Interviewer: The target is a UPF0395 family protein from Halobacteria: MPSRDFSGREVVKALTKNRFLIVDRTGSHVKLRYEHPTNDEDIRVVSVPMHDRIDTGTLRSIAEQSGARDFDAFCAWIDRHR

The starting binder is a nanobody: EVQLVESGGGLVQPGGSLRLSCAASGFSDSEYPSGWFRQAPGQEREFVAWIYSDDGSTYYSDSAKGRFTISRDNAKNTVYLQMNSLKPEDTGVYFCAKYDIGDDDSDDLMSWGQGTQVTVSS

Predicted starting complex, target first:
Amino acid sequence: MPSRDFSGREVVKALTKNRFLIVDRTGSHVKLRYEHPTNDEDIRVVSVPMHDRIDTGTLRSIAEQSGARDFDAFCAWIDRHR
Amino acid sequence: EVQLVESGGGLVQPGGSLRLSCAASGFSDSEYPSGWFRQAPGQEREFVAWIYSDDGSTYYSDSAKGRFTISRDNAKNTVYLQMNSLKPEDTGVYFCAKYDIGDDDSDDLMSWGQGTQVTVSS
Repeated sequence: MPSRDFSGREVVKALTKNRFLIVDRTGSHVKLRYEHPTNDEDIRVVSVPMHDRIDTGTLRSIAEQSGARDFDAFCAWIDRHR
Repeated sequence: EVQLVESGGGLVQPGGSLRLSCAASGFSDSEYPSGWFRQAPGQEREFVAWIYSDDGSTYYSDSAKGRFTISRDNAKNTVYLQMNSLKPEDTGVYFCAKYDIGDDDSDDLMSWGQGTQVTVSS
């Protein structure tokens, strides 16, 4: 089972390696945007709290915003790229 | 260590144009400067434009689309922001940036230049 214990910084770092671009920072939240290179209707916006540990509910919300269909696969991908 | 140096800011009337430059200096294996943010007094820095070094893909904020163009000269390690149809709300300090997320500084996900002032005033 992949780790589900990530900081906001770790999640943001991994997302930037998958073409999510940091576009805003408001207080403790970093906003990232992904635009699919060939389908301009496929735009994803993710908000990541910059906590030392993101609770699992928030992490599931981040995974959904990023377009992940499988939460465990999302966590495994974050774990590999942190 | 790579240092980022912005230039090209100034005072311009509404509807005017400016071209900002960001040169990377120093020896490094790091990526070239990759984008621009801006900061108005009393506000957070906000994204303006980004260009990826590997394929040249560009991304713009909603406020920049159609008015600003980011480009890169790899031979000079320089990123440009052509700003047209400038408005008073574009006033602020413009910073070039690259990602620096592996750094131990938890508040800074980016390496920043010192900034160049852009003032749009009638």

What does the site look like?

Designer: The target offers helical Arg9, Val12, Lys13 and Thr16, loop residues including Arg19, Phe20 and Met50, and strands where hydrophobic Leu21, Ile22, Val23 and Val30 mix with charged Arg25, Arg33 and Glu35. Numbering runs sequentially along each chain, without an antibody scheme. All structures and binding effects here are computed, not measured.

Interviewer: Each trial edits the best design so far, the parent. What do W50M in CDR2 and D108Y in CDR3 do?

Designer: Together they are predicted to be deleterious. Neither the start nor this variant can be placed reliably on the target, so contacts offer no explanation.

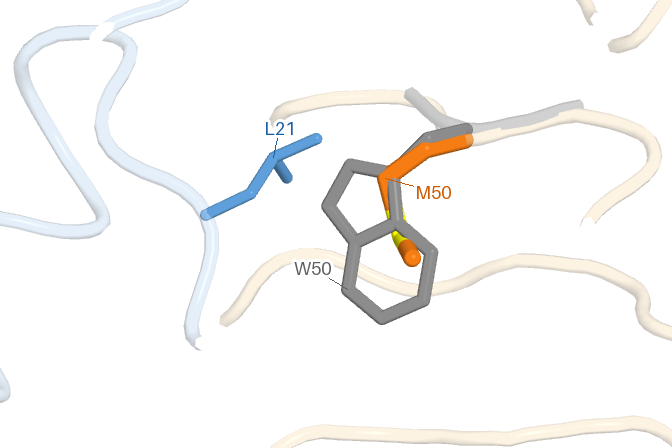
W50M is shown near target Leu21, with the old side chain gray and overlaid on the new pose, the new one orange and the target blue. Dashes in these pictures mark polar contacts in a single prediction; the text goes by what most predictions agree on, which may be fewer bonds.

Interviewer: What about Y52D in CDR2 with D103S in CDR3?

Designer: That gives a poorer predicted binder, again with no dependable pose to interpret. The start remains the parent.

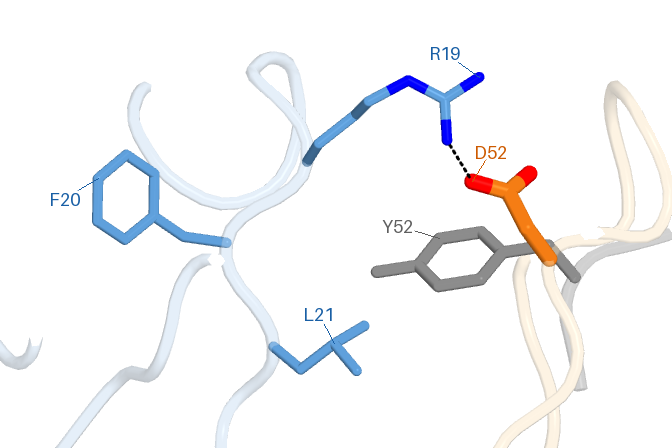
Y52D is shown with target Arg19, Phe20 and Leu21.

Interviewer: And I101F, in CDR3?

Designer: The predicted effect is positive, and the edit is kept. The binder now takes a well-defined pose, with Phe101 against target Val12, Lys13 and Thr16. A broad ring probably covers this helix face better than branched isoleucine.

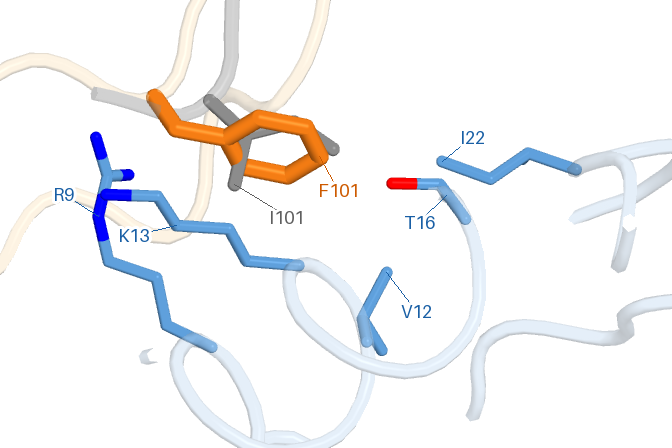
I101F is shown with target Arg9, Val12, Lys13, Thr16 and Ile22.

Interviewer: How does D103S fare alone?

Designer: It is predicted to be neutral, so the parent stays. Binder Asp103 has no lasting contact, while serine gains a backbone hydrogen bond to target Arg9. An extra bond need not bring a net gain.

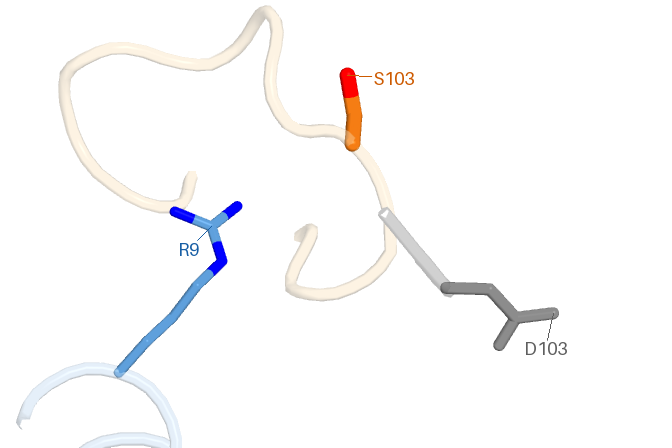
D103S is shown with target Arg9, the old binder overlaid on the new pose.

Interviewer: What happens with D29F, in CDR1?

Designer: It is computed to be strongly unfavorable. Binder Asp29 makes no consistent target contact, yet replacing it leaves the pose uncertain. The contacts don't explain this.

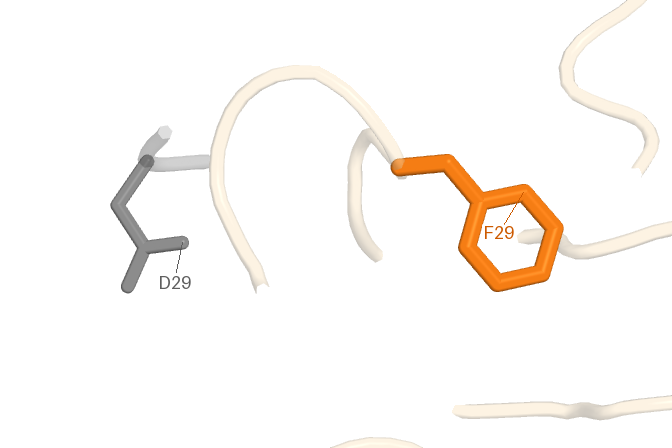
D29F is overlaid on the earlier pose, with no target residue close enough to draw.

Interviewer: And F101Y?

Designer: This is a better predicted binder and becomes the parent. Tyr101 keeps the ring's contacts with target Lys13 and Thr16, trades Val12 for Lys17, and hydrogen-bonds to Thr16. That bond may help, but other contacts move too: binder Leu109 exchanges target Ile22 for Lys13, and binder Tyr59 lets go of target Leu21 and Arg33.

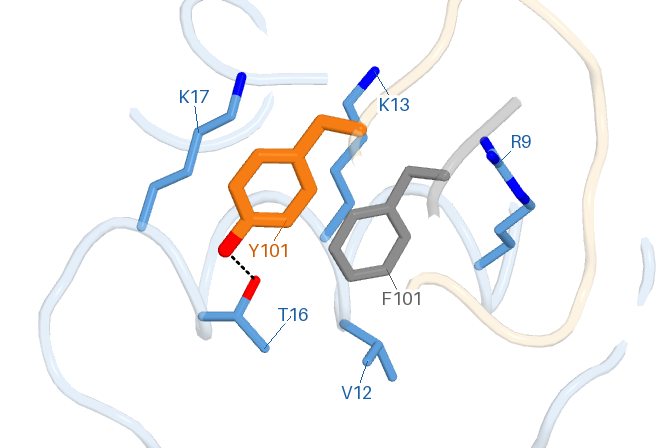
F101Y is shown with target Arg9, Val12, Lys13, Thr16 and Lys17.

Interviewer: What does D29F do on this parent?

Designer: Its predicted effect is strongly negative, and it is dropped. As before, binder Asp29 has no regular partner on the target, and the variant has no reliable placement.

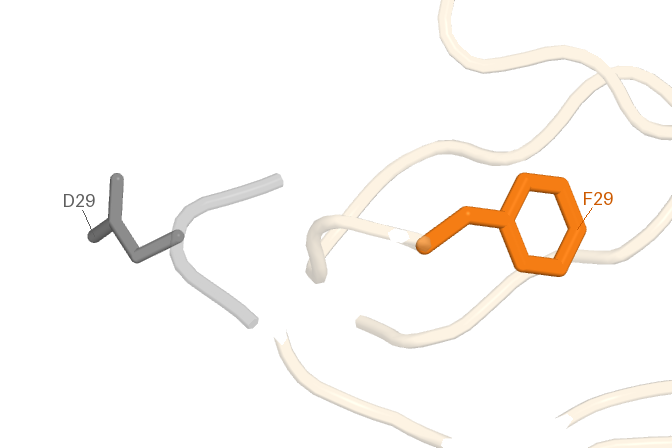
D29F is superimposed on the earlier pose, with no target residue in drawing range.

Interviewer: How about S34M in CDR1 together with Y101F?

Designer: The pair is predicted to be beneficial and is carried forward. Phe101 gives up the bond to target Thr16 and the contact with Lys17, but covers Arg9, Val12, Lys13 and Thr16, with a backbone hydrogen bond to Arg9. Binder Pro33 and Tyr52 replace Phe47 against target Leu21, binder Trp50 bonds to the backbone of target Ile22, and binder Leu109 leaves target Lys13.

Only Met34 separates this design from the earlier I101F variant, which ranks lower, so methionine appears to help. Neither serine nor methionine there holds a target contact, which suggests an effect on how the loops sit.

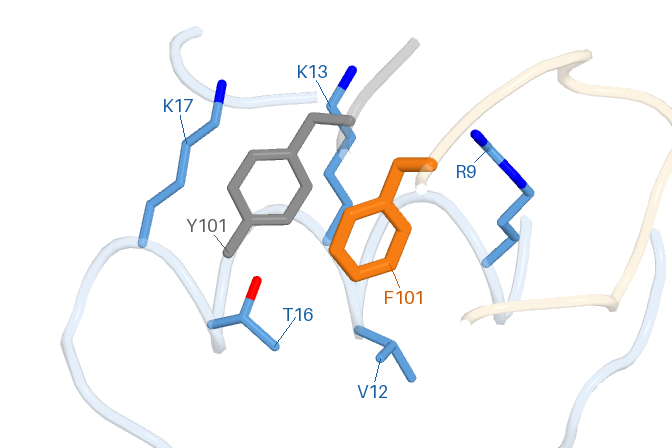
Y101F is shown with target Arg9, Val12, Lys13, Thr16 and Lys17.

Interviewer: What of Y59R in CDR2 with L109I in CDR3?

Designer: They make a much poorer predicted binder. Arg59 retains tyrosine's contacts with target Leu21 and Glu35, while Ile109 keeps target Ile22, Val30 and Met50 but swaps Val12 for Arg9. The new contacts of binder Pro33, Trp50 and Tyr52 disappear, Phe47 returns to target Leu21, and binder Glu44 nears target Asp24. That shift and the like charges may be costly, though neither edit can be singled out.

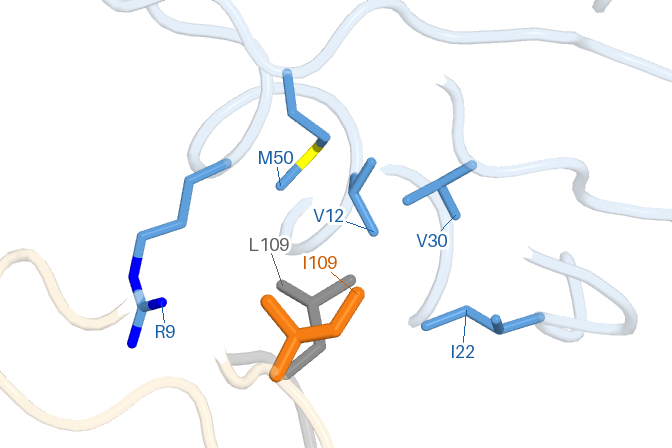
L109I is shown with target Arg9, Val12, Ile22, Val30 and Met50.

Interviewer: And P33V in CDR1 with D103S?

Designer: The combination is computed to be highly unfavorable. In the parent, Pro33 rests on target Leu21 and Asp103 has no stable contact; the variant's pose is unresolved. Since D103S alone looks neutral on an earlier parent, losing the rigid proline is a plausible but unproven cause.

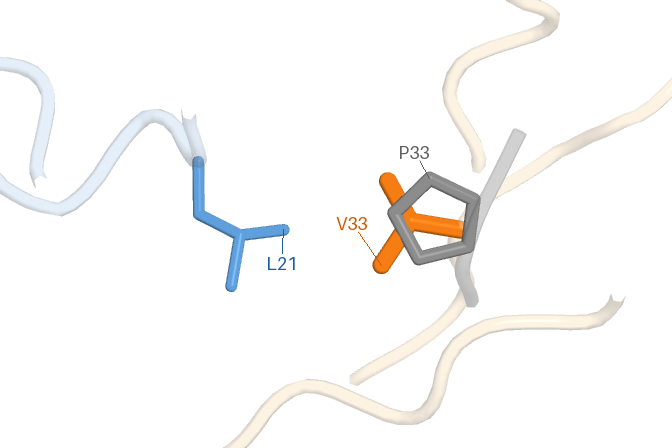
P33V is overlaid on the earlier pose beside target Leu21.

Interviewer: What comes of Y59P with D104E in CDR3?

Designer: The predicted effect is large and negative. Binder position 59 keeps target Leu21 but loses Glu35, while either acid at 104 only grazes target Arg9. Proline might distort the binder's strand, but the edits aren't separated.

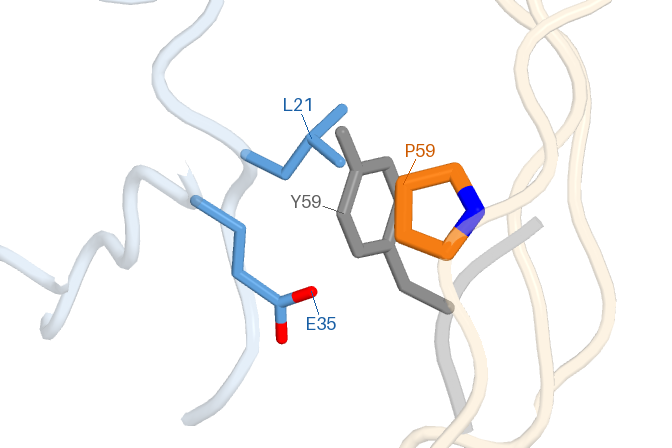
Y59P is shown with target Leu21 and Glu35.

Interviewer: And Y59P paired with P33M?

Designer: That is predicted to be severely deleterious. Both original binder residues lie against target Leu21, with Tyr59 also reaching Glu35. Changing both may disrupt that patch, but the new pose is too uncertain to tell.

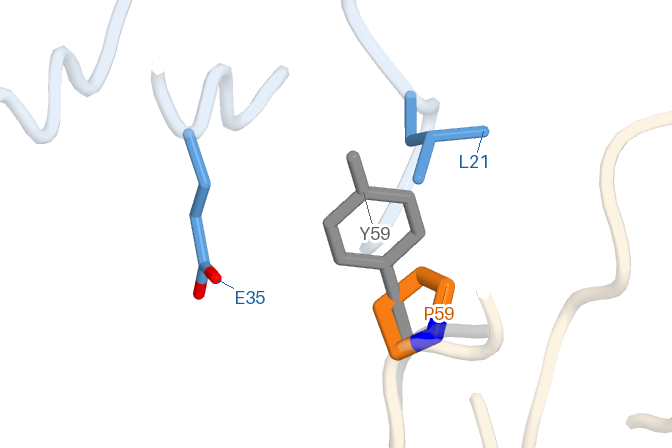
Y59P is overlaid on the earlier pose with target Leu21 and Glu35.

Interviewer: What does D55Q do, in CDR2?

Designer: It yields a far poorer predicted binder. Asp55 forms a salt bridge with target Arg19, whereas glutamine finds no lasting partner. Binder Ser57 picks up a hydrogen bond to that arginine, apparently a poor substitute for the negative charge.

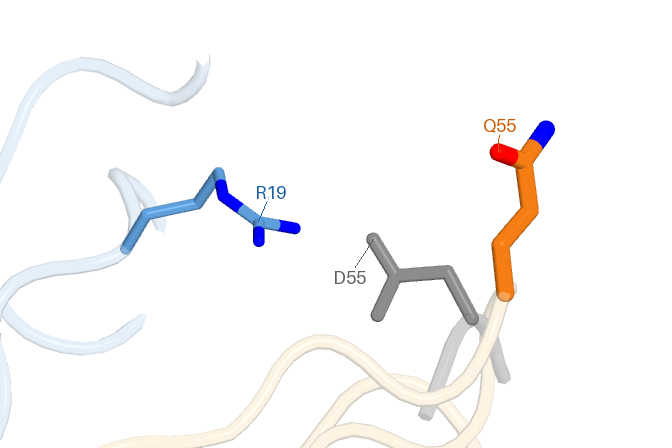
D55Q is shown with target Arg19.

Interviewer: How about P33R with D55L?

Designer: These are computed to be very unfavorable, and no trustworthy pose emerges. They remove the proline touching target Leu21 and an acid paired with target Arg19. Adding a positive charge near that arginine could compound the loss.

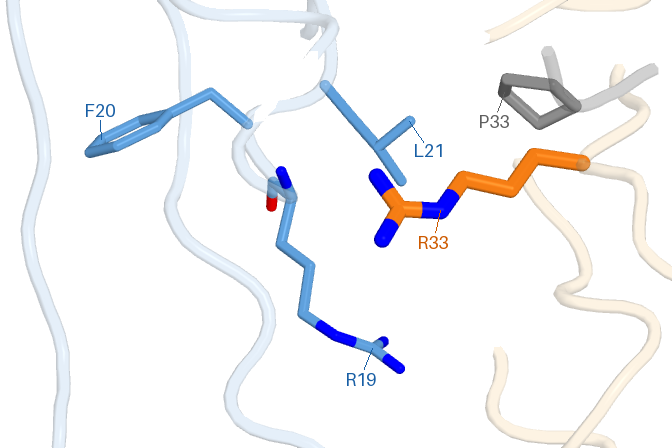
P33R is shown with target Arg19, Phe20 and Leu21.

Interviewer: And Y52I?

Designer: It is predicted to be deleterious, so the parent is unchanged. Tyr52 lies against target Arg19 and Leu21, but isoleucine merely brushes Arg19, and binder Asp54 loses its salt bridge to it. The ring may hold the arginine where the acids can reach it.

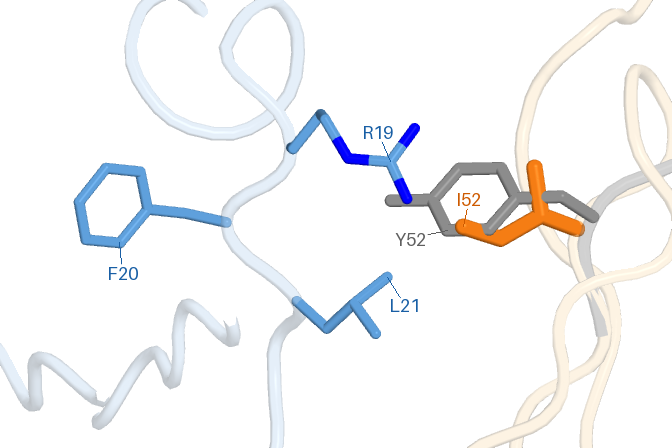
Y52I is shown with target Arg19, Phe20 and Leu21.

Interviewer: What happens when D29F and D103S come together?

Designer: The predicted effect is positive, and both are kept. Unlike aspartate, Ser103 makes a backbone hydrogen bond to target Arg9. Binder Asp108 gains one too, as Phe101 loses its own. Binder Tyr99 bonds to the backbone of target Phe20, and binder Tyr59 leaves target Leu21 and Glu35.

Binder position 29 still has no persistent contact. On earlier parents, D29F alone is predicted to be very harmful and D103S neutral, so the result may depend on their pairing or on Met34. The contacts don't settle which.

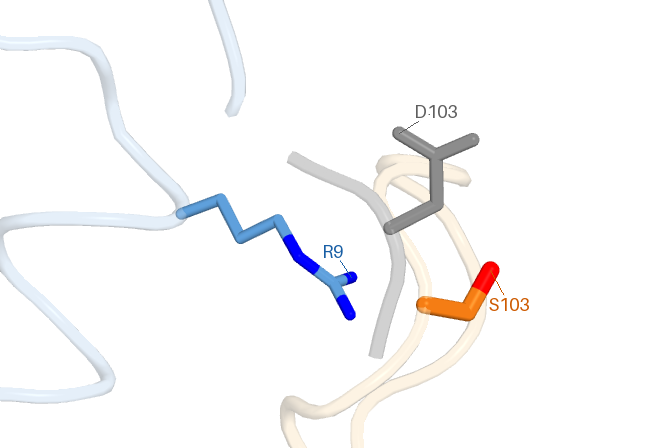
D103S is shown with target Arg9.

Interviewer: Which design is best overall?

Designer: The one carrying D29F, S34M, I101F and D103S, a far better predicted binder than the start, with a confidently modelled interface: EVQLVESGGGLVQPGGSLRLSCAASGFSFSEYPMGWFRQAPGQEREFVAWIYSDDGSTYYSDSAKGRFTISRDNAKNTVYLQMNSLKPEDTGVYFCAKYDFGSDDSDDLMSWGQGTQVTVSS

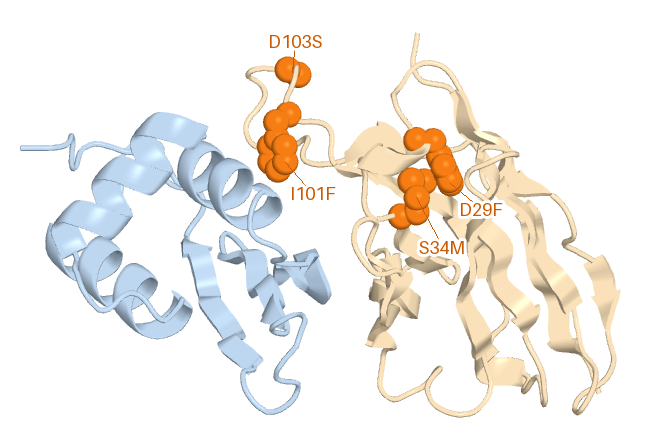
The whole final complex is shown with the target pale blue, the binder pale orange and side chains that differ from the start as orange spheres.

Interviewer: So what does this target want from a binder?

Designer: The predictions favor an aromatic ring at binder position 101, against the target helix. Around target Arg19, they favor acids at binder positions 54 and 55 beside Tyr52, with single edits supporting both Asp55 and Tyr52.

In the final model, binder Phe47, Trp50, Tyr59, Tyr99, Leu109 and Met110 cover the target's hydrophobic strands, with Trp50 and Tyr99 also bonding to its backbone. Binder Ser103, Asp105 and Asp108 make backbone hydrogen bonds to target Arg9, and binder Asp107 pairs with target Arg25, though most of these roles aren't tested singly. Away from the contacts, binder Met34 is favored, while Phe29 appears in an improved design only alongside Met34 and Ser103.

The predictions argue against removing the binder's charge at 55 or its ring at 52 and, from paired edits only, against replacing its Pro33, Trp50 or Tyr59 around the target's hydrophobic strands.